# Antibody Fv replacements against a TRASH domain-containing protein

The target is a TRASH domain-containing protein.

Target sequence: MVENGMTVNVKFKEPRVIGECAGCGGEIVEGETIVEFPDGLMIHYDRYCAMAFCLESGERKTVWK

Starting Fv, with heavy chain (HC) and light chain (LC) each numbered sequentially: VH: QVQLQESGPGLVKPSETLSLTCSVSGGSVRSHNWTWIRQPPGKGLEWVGYIYRSGRAYYNPSLKSRITISVAPSKNHFSLELTSMTAADTAVYYCARGEGPSEPPFAYWGQGTLVTVSS VL: DIVMTQSPVSLPVTPGEPASISCNSSQSLLRNKRTYNLDWYLQKPGQSPKLMIYLVFIRDFGVPDRFSGSGSGTDFTLKISRVEAEDVGVYYCMQNLKNSYTFGPGTRVDIK

Computed backbone of the complex, before any changes:
């Protein structure tokens, strides 16, 4: 956890962090739409995280005819 | 649809504190993580820091003792405070965010605001 | 601390010809097993930077297919197959490994 400089505005309720995205490594917070896989991994429901997860899980190749 | 606009003073005295605000329209500051990036005139881009929706912030190690980034949801703004300004801090300051709730890449940028530190 | 370098510093081009820009990192940008955290931005004169390519290979929405990215480890390349006048500006690579982001110093592309 990076110290220093963390600021919280006490006038509003910030959503709770419930996990990390297996695509981008960023926070997943309460109320978000996510994609959950059978092994319990979660990713943000957006194209960047989906692509990152697919590239991590698979192998990018050029197929020849 | 989402628009970001930086505002603040164009001129800051040496040793004073810079305060910049980024106004967010077409979306909520609560829905995303928010980033500050700066560019000295004629030079490259430098990441300043970002703040997560959780309130957790991460800062460029070279600047982190001088930086505070915060969110003001009631005004739909987020802000940058940079203390002990010197001529080396003269730059165009940009606010930015990613496309979704994810981290980079930074798909949306403000227009930038020039901050000059006069000696 | 990840140091990013780019070459060349300045790249004069003739419209219609290919162009190639290199980006190097002081350490591997591999996030886990296969994904490299390297993005490319273009800053046209007088404008804010614009995302061009992310995850080394993926063009952002609206980016013409004459732009392509490649690389792995510490060595990455942006190619423009046929340069057009609208492609002038400064190209920056950026590493986004973990909680610290570093831009390369930029490559200025100008019409010769």
């Amino acid at each position: 956890m990076v110290e220093n400089g963390m600021t919280v505005n006490v006038k509003f309720k910030e959503p709770r962090v419930i996990g990390e995205c297996a695509g981008c490594g960023g926070e997943i917070v309460e109320g978000e739409t996510i994609v959950e896989f059978p092994d319990g991994l979660m990713i943000h429901y957006d194209r960047y995280c989906a692509m990152a997860f697919c590239l991590e899980s698979g192998e990018r190749k050029t197929v020849w005819k | 649809q989402v628009q970001l606009q930086e505002s603040g003073p164009g001129l800051v005295k040496p040793s004073e504190t810079l305060s910049l605000t980024c106004s967010v329209s077409g979306g909520s500051v609560r829905s995303h993580n928010w980033t500050w990036i700066r560019q000295p005139p004629g030079k490259g881009l430098e990441w300043v820091g970002y703040i997560y929706r959780s309130g957790r912030a991460y800062y460029n190690p070279s600047l982190k003792s001088r930086i505070t980034i915060s969110v003001a949801p009631s005004k739909n703004h987020f802000s940058l405070e940079l203390t002990s300004m010197t001529a080396a801090d003269t730059a165009v300051y940009y606010c930015a965010r990613g496309e979704g709730p994810s981290e980079p890449p930074f798909a949306y940028w403000g227009q930038g605001t020039l901050v000059t530190v006069s000696s | 601390d990840i140091v990013m370098t780019q070459s060349p510093v300045s790249l004069p081009v003739t419209p219609g010809e290919p162009a190639s820009i290199s980006c190097n990192s002081s350490q591997s940008l591999l996030r886990n097993k296969r994904t490299y955290n390297l993005d490319w931005y273009l800053q046209k004169p007088g404008q804010s930077p614009k995302l061009m390519i992310y995850l080394v290979f993926i063009r952002d929405f609206g980016v013409p297919d004459r732009f392509s990215g490649s690389g792995s480890g510490t060595d990455f390349t942006l190619k423009i197959s046929r340069v057009e006048a609208e492609d002038v500006g400064v190209y920056y690579c950026m590493q986004n490994l973990k909680n610290s982001y570093t831009f390369g110093p930029g490559t200025r592309v100008d019409i010769k």

All structures and outcomes here are computed predictions, and none is a laboratory measurement.

## LC CDR1 and HC CDR2

The first trial makes the replacement LC R31S, and this form is predicted to perform worse than its parent, the starting design. LC Arg31 in CDR1 donates a hydrogen bond to the backbone of target Gly23. With serine, the complex has no reliable pose, so new contacts cannot be assigned. The short side chain may lack the necessary reach.

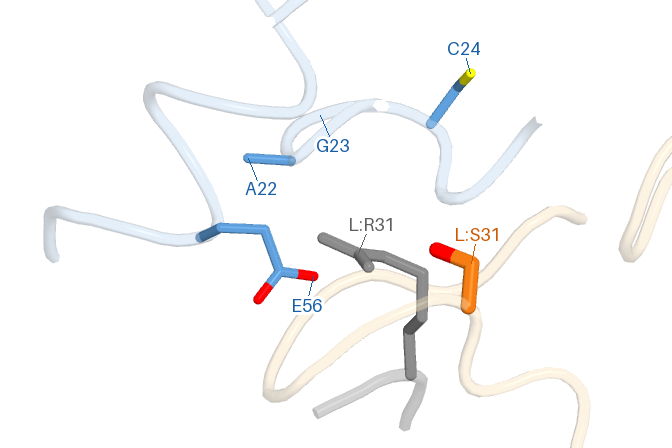
LC R31S near target Ala22, Gly23, Cys24 and Glu56, with the old side chain gray, the new one orange and target residues blue. Only one of the repeated predictions is pictured each time, with dashes for its possible hydrogen bonds; the text goes by what most predictions agree on, which may be fewer bonds.

HC A57L registers as probably neutral for predicted affinity. HC Ala57 in CDR2 only grazes target Gly5 and Met6, and leucine finds no stable partner. The pose shifts and LC Leu55 loses its contact with target Leu55. The parent is retained.

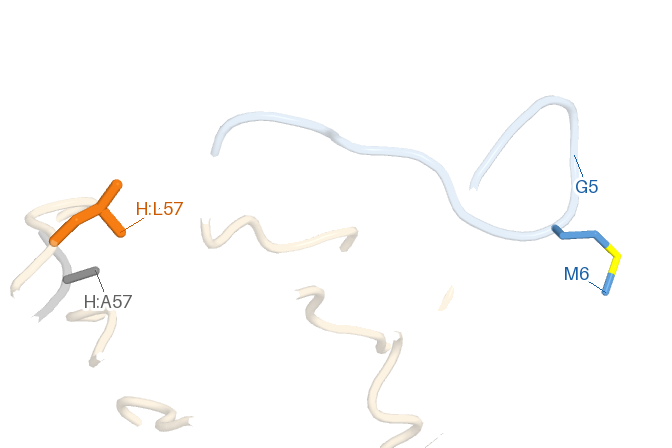
HC A57L beside target Gly5 and Met6.

The binder is next modified by LC K33R, and its predicted affinity holds steady. Both residues hydrogen-bond to target Glu56 through their own backbone, which probably explains the tolerance. Neighbouring LC Arg34 loses its bond to the backbone of target Ser57, and the replacement is not kept.

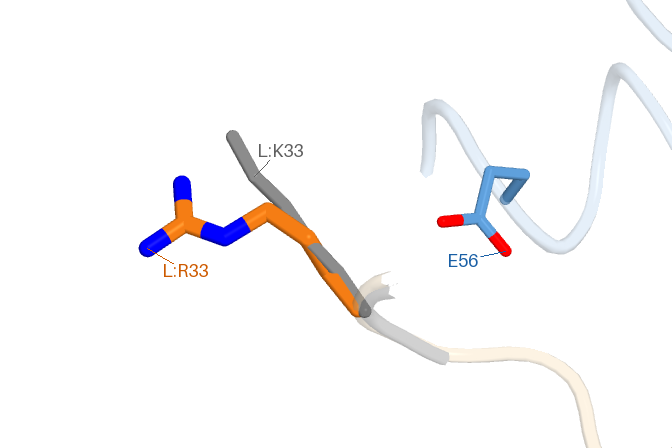
LC K33R beside target Glu56.

## The HC loops and nearby LC positions

Under HC S102G, modelled binding is essentially unaffected. HC Ser102 in CDR3 rests against target Cys24, whereas glycine only brushes target Cys24, His44, Asp46 and Cys49. The serine side chain appears to contribute little, and the parent stands.

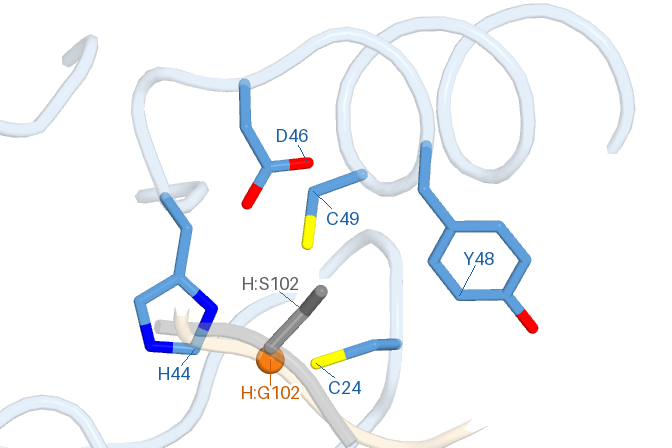
HC S102G among target Cys24, His44, Asp46, Tyr48 and Cys49.

For HC Y52D, HC G100N and LC F61W together, the prediction is, in a word, neutral. Aspartate at HC 52 gives up the tyrosine's packing on target Glu27. Asparagine at HC 100 lies against target Tyr48 and Cys49, where glycine only skimmed target Asp46. Either aromatic residue at LC 61 hardly reaches target Arg47. In the shifted pose, HC Ser54 trades its hydrogen bond to target Glu27 for contact with target Glu14. Gains and losses may cancel, and the set is dropped.

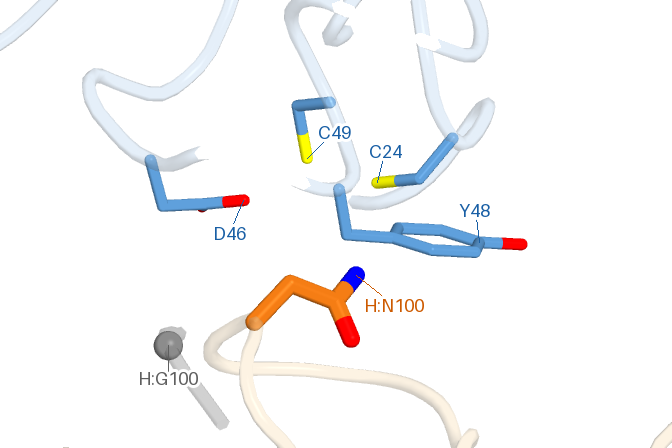
HC G100N near target Cys24, Asp46, Tyr48 and Cys49.

The LC R31Y form is predicted to perform worse than the parent. The arginine's bond to the backbone of target Gly23 again gives way to a complex with no dependable pose. Since neither small serine nor large tyrosine serves here, the position probably needs arginine's charge or flexible reach more than bulk.

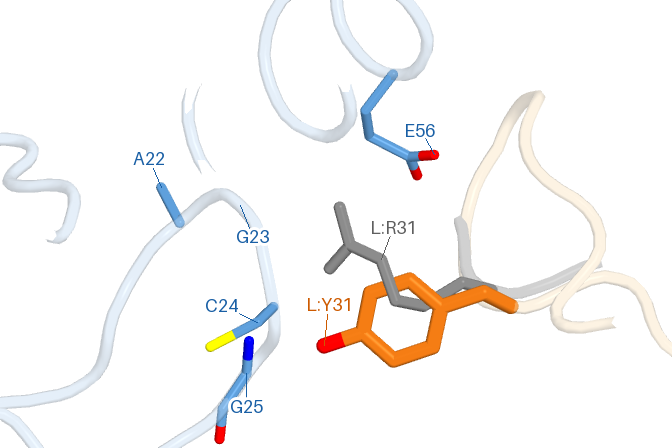
LC R31Y near target Ala22, Gly23, Cys24, Gly25 and Glu56.

HC Y59W probably leaves predicted affinity unchanged. The CDR2 tyrosine lies against target Gly5, and tryptophan lies against target Met6 instead. One peripheral contact seems to be exchanged for another of similar value, and the parent is kept.

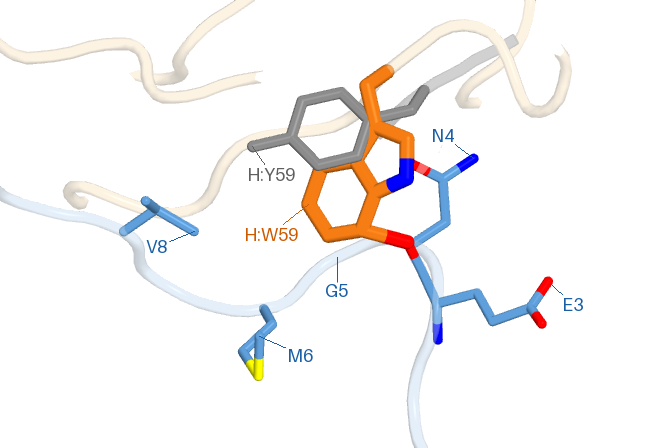
HC Y59W near target Glu3, Asn4, Gly5, Met6 and Val8.

With the replacement HC R53F, predicted affinity falls. HC Arg53 in CDR2 forms a salt bridge with target Glu32, which an uncharged phenyl ring cannot reproduce. The variant has no well-defined pose, suggesting that the charge pair helps to position the HC. Arginine stays.

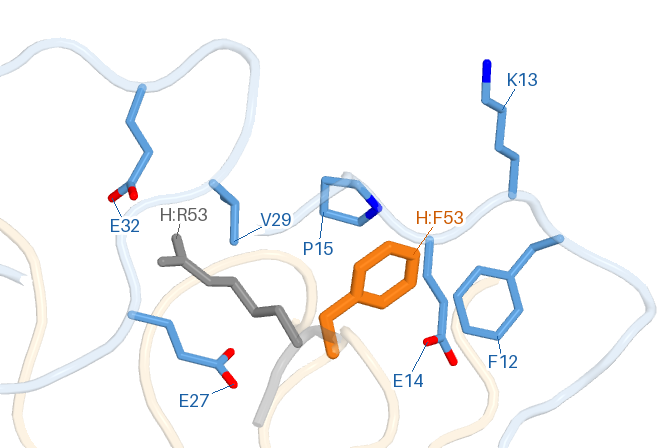
HC R53F laid onto the parent's pose, near target Phe12, Glu14, Glu27, Val29 and Glu32.

Under the combination of HC R30M, HC A57L and LC T35I, modelled binding is about the same. Methionine at HC 30 loosens the arginine's contact with target Phe12, and HC Leu57 again finds no partner. Isoleucine at LC 35 lacks the hydroxyl with which threonine bonds to target Ala52 and Glu56. It does keep the backbone bond to Glu56 and nestles against target Ala52, Leu55 and Glu56. The pose shifts, and nonpolar contact may offset the lost bonds. None of these replacements is carried forward.

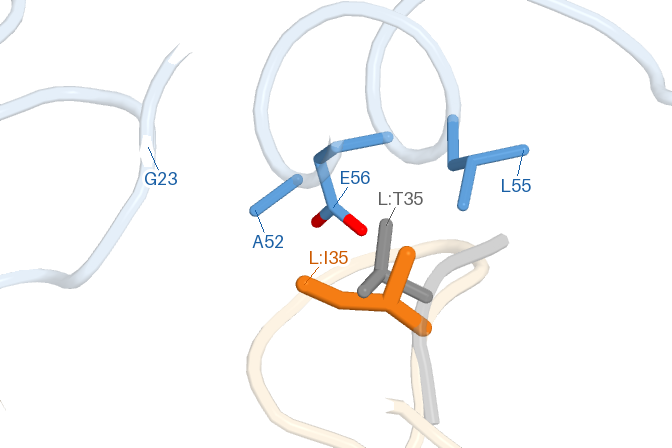
LC T35I near target Gly23, Ala52, Leu55 and Glu56.

## The base of LC CDR1 and HC CDR3

The prediction for LC N37R is, in a word, better. LC Asn37 has no lasting contact with the target, while arginine reaches the backbone of target Gly23 and hydrogen-bonds to it. A long, positively charged donor is well suited to a backbone carbonyl, and this probably accounts for the gain. Elsewhere, LC Phe57 takes over from LC Leu55 against target Leu55, and LC Arg34 loses its bond to target Ser57. This variant becomes the parent.

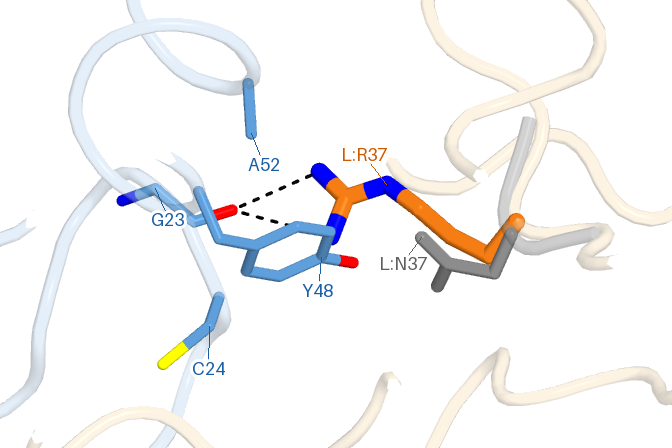
LC N37R near target Gly23, Cys24, Tyr48 and Ala52.

The LC R37T form is predicted to perform worse than this parent. Threonine loses the bond to target Gly23 and makes no stable contact of its own. LC Arg31 takes up the Gly23 backbone and leans on target Cys24, while LC Thr35 gains a bond to target Ala52 but loses its packing on target Leu55 and Glu56. These adjustments apparently do not compensate, and LC Arg37 is retained.

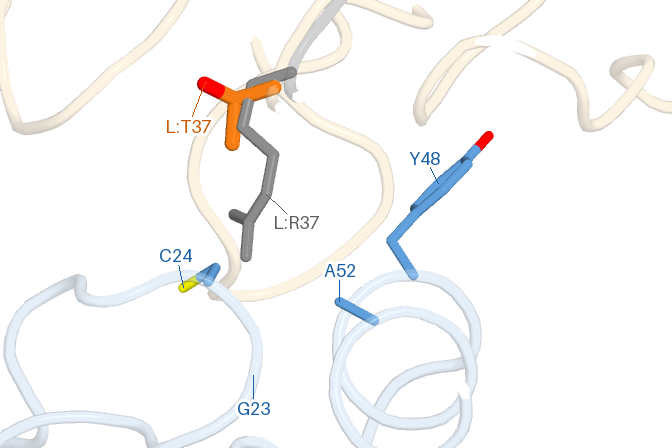
LC R37T near target Gly23, Cys24, Tyr48 and Ala52.

HC P101T, HC E103S and LC T35S together register as a gain in predicted affinity. HC Pro101 rests on target His44 and Asp46. Threonine keeps the His44 contact and bonds to Asp46 through both its hydroxyl and its backbone, offering donors that proline lacks, although HC Ser102 loses its own bond to Asp46. Serine at HC 103 gives up the glutamate's contact with target Gly26 and removes a negative charge facing an acidic surface. Serine at LC 35 preserves the threonine's contacts with target Leu55 and Glu56. The gain cannot be assigned to any one replacement, and all three enter the parent.

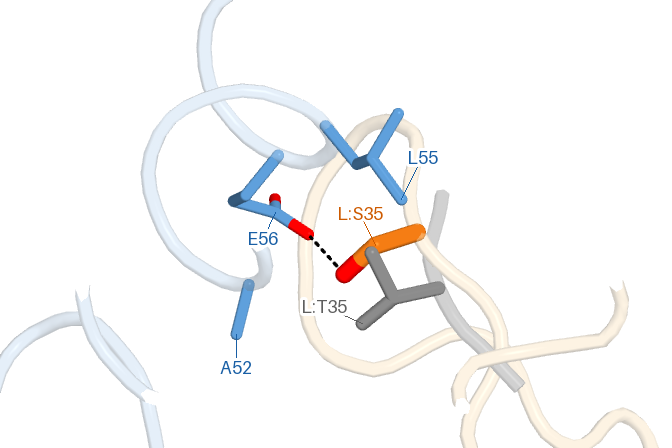
LC T35S beside target Ala52, Leu55 and Glu56.

## Loops facing the target's strands and helices

The binder is next modified by LC R31L, LC N32H and LC K33D, and its predicted affinity falls steeply. In the current parent, LC Arg31 forms a salt bridge with target Glu20, LC Asn32 just touches target Glu56, and the backbone of LC Lys33 bonds to Glu56. The variant yields no reliable pose. Removing positive charges and adding a negative one near these glutamates is a plausible cause, consistent with the earlier losses at LC 31, though the individual effects are not separated. The parent stands.

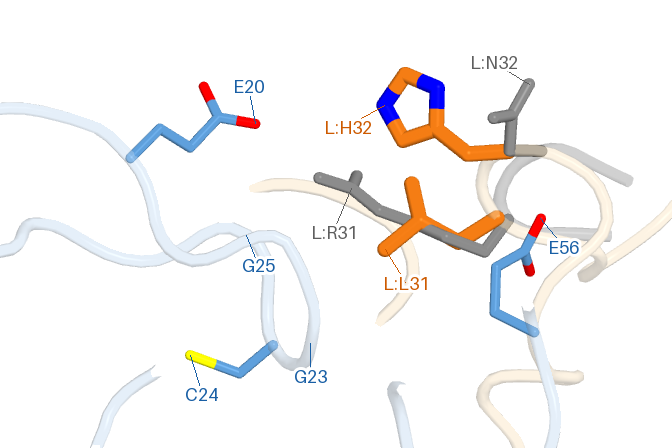
LC R31L and LC N32H laid onto the parent's pose, near target Glu20, Gly23, Cys24, Gly25 and Glu56.

Under HC Y52F, LC L55Y and LC K98R, modelled binding is much worse, and the variant has no dependable pose. In the parent, HC Tyr52 lies against target Gly26 and Glu27, and LC Lys98 in CDR3 makes no steady contact. LC Leu55 in CDR2 fits against target Tyr48, Met51, Ala52 and Leu55, a largely nonpolar helical face. A bulkier tyrosine may crowd that face, but no trial tests it alone. The set is discarded.

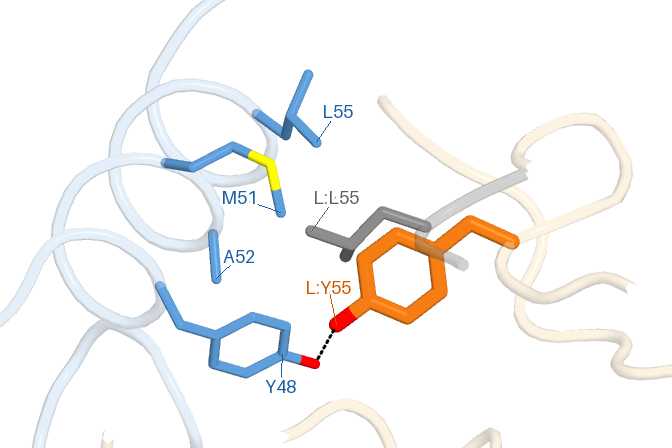
LC L55Y against target Tyr48, Met51, Ala52 and Leu55.

For HC P105A, the one-word prediction is better. Proline and alanine both contact target Tyr48, but with alanine, HC Ser103 and Pro104 also settle against it. Removing the proline ring may let CDR3 fit more closely around the tyrosine, outweighing the loss of the backbone bond from HC Thr101 to target Asp46. This variant becomes the parent.

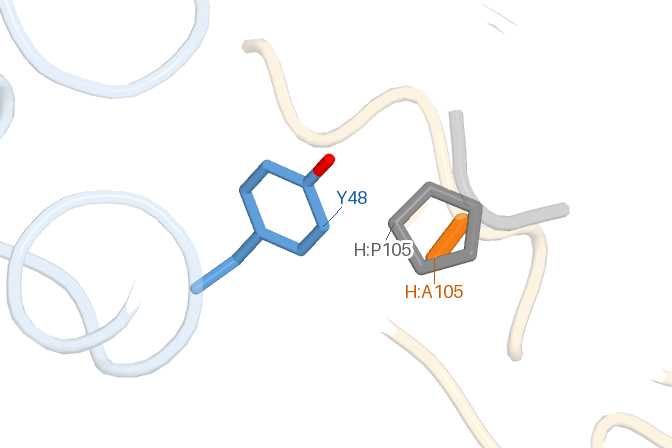
HC P105A beside target Tyr48.

The HC Y52S form is predicted to perform on a par with the parent. Serine replaces the ring's packing on target Gly26 and Glu27 with a hydrogen bond to Glu27. HC Arg53 gains bonds to target His44 and the Glu27 backbone, while HC Arg56 loses its salt bridge to Glu27. The exchange appears balanced, so an aromatic residue seems dispensable here. Tyrosine is nevertheless retained.

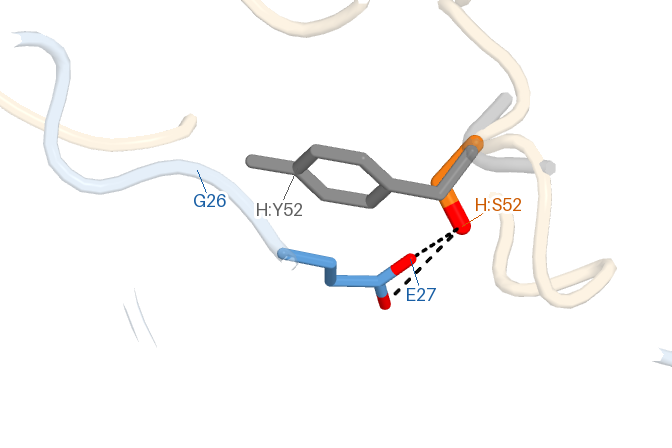
HC Y52S beside target Gly26 and Glu27.

LC R37L registers as a large loss in predicted affinity. Leucine cannot hydrogen-bond to the backbone of target Gly23 and only grazes target Tyr48. New bonds from LC Arg31 to the backbone of target Cys21 and from LC Asn96 to target Tyr48 do not make up the deficit. Together with the asparagine and threonine results, this suggests that the site needs both length and a donor group. Arginine stays.

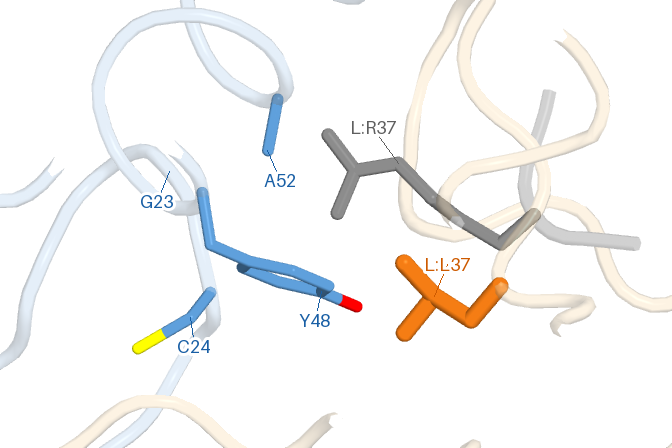
LC R37L near target Gly23, Cys24, Tyr48 and Ala52.

With LC R34Y, predicted affinity holds steady. The arginine's side-chain bonds to the backbone of target Glu56 and Ser57 are lost, but tyrosine spreads along target Glu56, Ser57, Gly58 and Glu59. The bond from the binder's own backbone to Glu56 persists. Broader packing appears to substitute for the polar contacts, and the parent is unchanged.

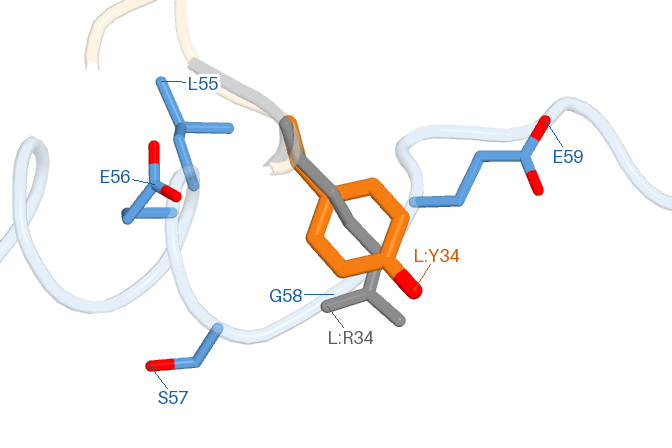
LC R34Y along target Leu55, Glu56, Ser57, Gly58 and Glu59.

## The final complex

The best design carries HC P101T, E103S and P105A with LC T35S and N37R. It is predicted to bind far better than the starting Fv, and its interface is modelled with confidence.

Final sequence: VH: QVQLQESGPGLVKPSETLSLTCSVSGGSVRSHNWTWIRQPPGKGLEWVGYIYRSGRAYYNPSLKSRITISVAPSKNHFSLELTSMTAADTAVYYCARGEGTSSPAFAYWGQGTLVTVSS VL: DIVMTQSPVSLPVTPGEPASISCNSSQSLLRNKRSYRLDWYLQKPGQSPKLMIYLVFIRDFGVPDRFSGSGSGTDFTLKISRVEAEDVGVYYCMQNLKNSYTFGPGTRVDIK

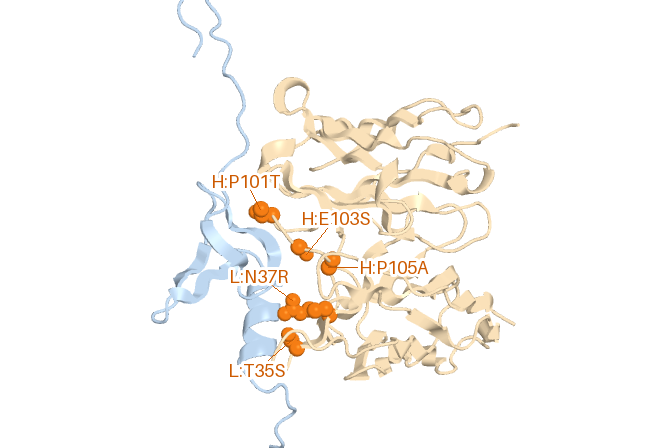
The whole final complex, with the target pale blue, the binder pale orange and side chains that differ from the start as orange spheres.

## What the target favors

The predictions favor arginine at three binder positions: LC 37 reaching the backbone of target Gly23, LC 31 pairing with target Glu20, and HC 53 pairing with target Glu32. Every substitute tried for these arginines lowers predicted binding, whether small, aliphatic or aromatic. Charge alone is not the rule, since LC 34 accepts tyrosine.

On the target's helical face, the predictions favor a close fit. HC residues 103 to 105 gather around target Tyr48, with alanine preferred to proline at HC 105. The modelled design also sets LC Leu55 against target Tyr48, Met51, Ala52 and Leu55. Target Glu56 is held largely by the backbone of LC residues 33 to 35, which may explain why several side chains are tolerated there. HC Thr101, HC Ser103 and LC Ser35 are supported only as a set, and the replacements tried at HC 57, 59 and 102 make little difference.

The predictions argue chiefly against removing the three arginines. On the weaker evidence of combined replacements, they also caution against an acidic residue in LC CDR1 near target Glu56 and a bulky ring at LC 55.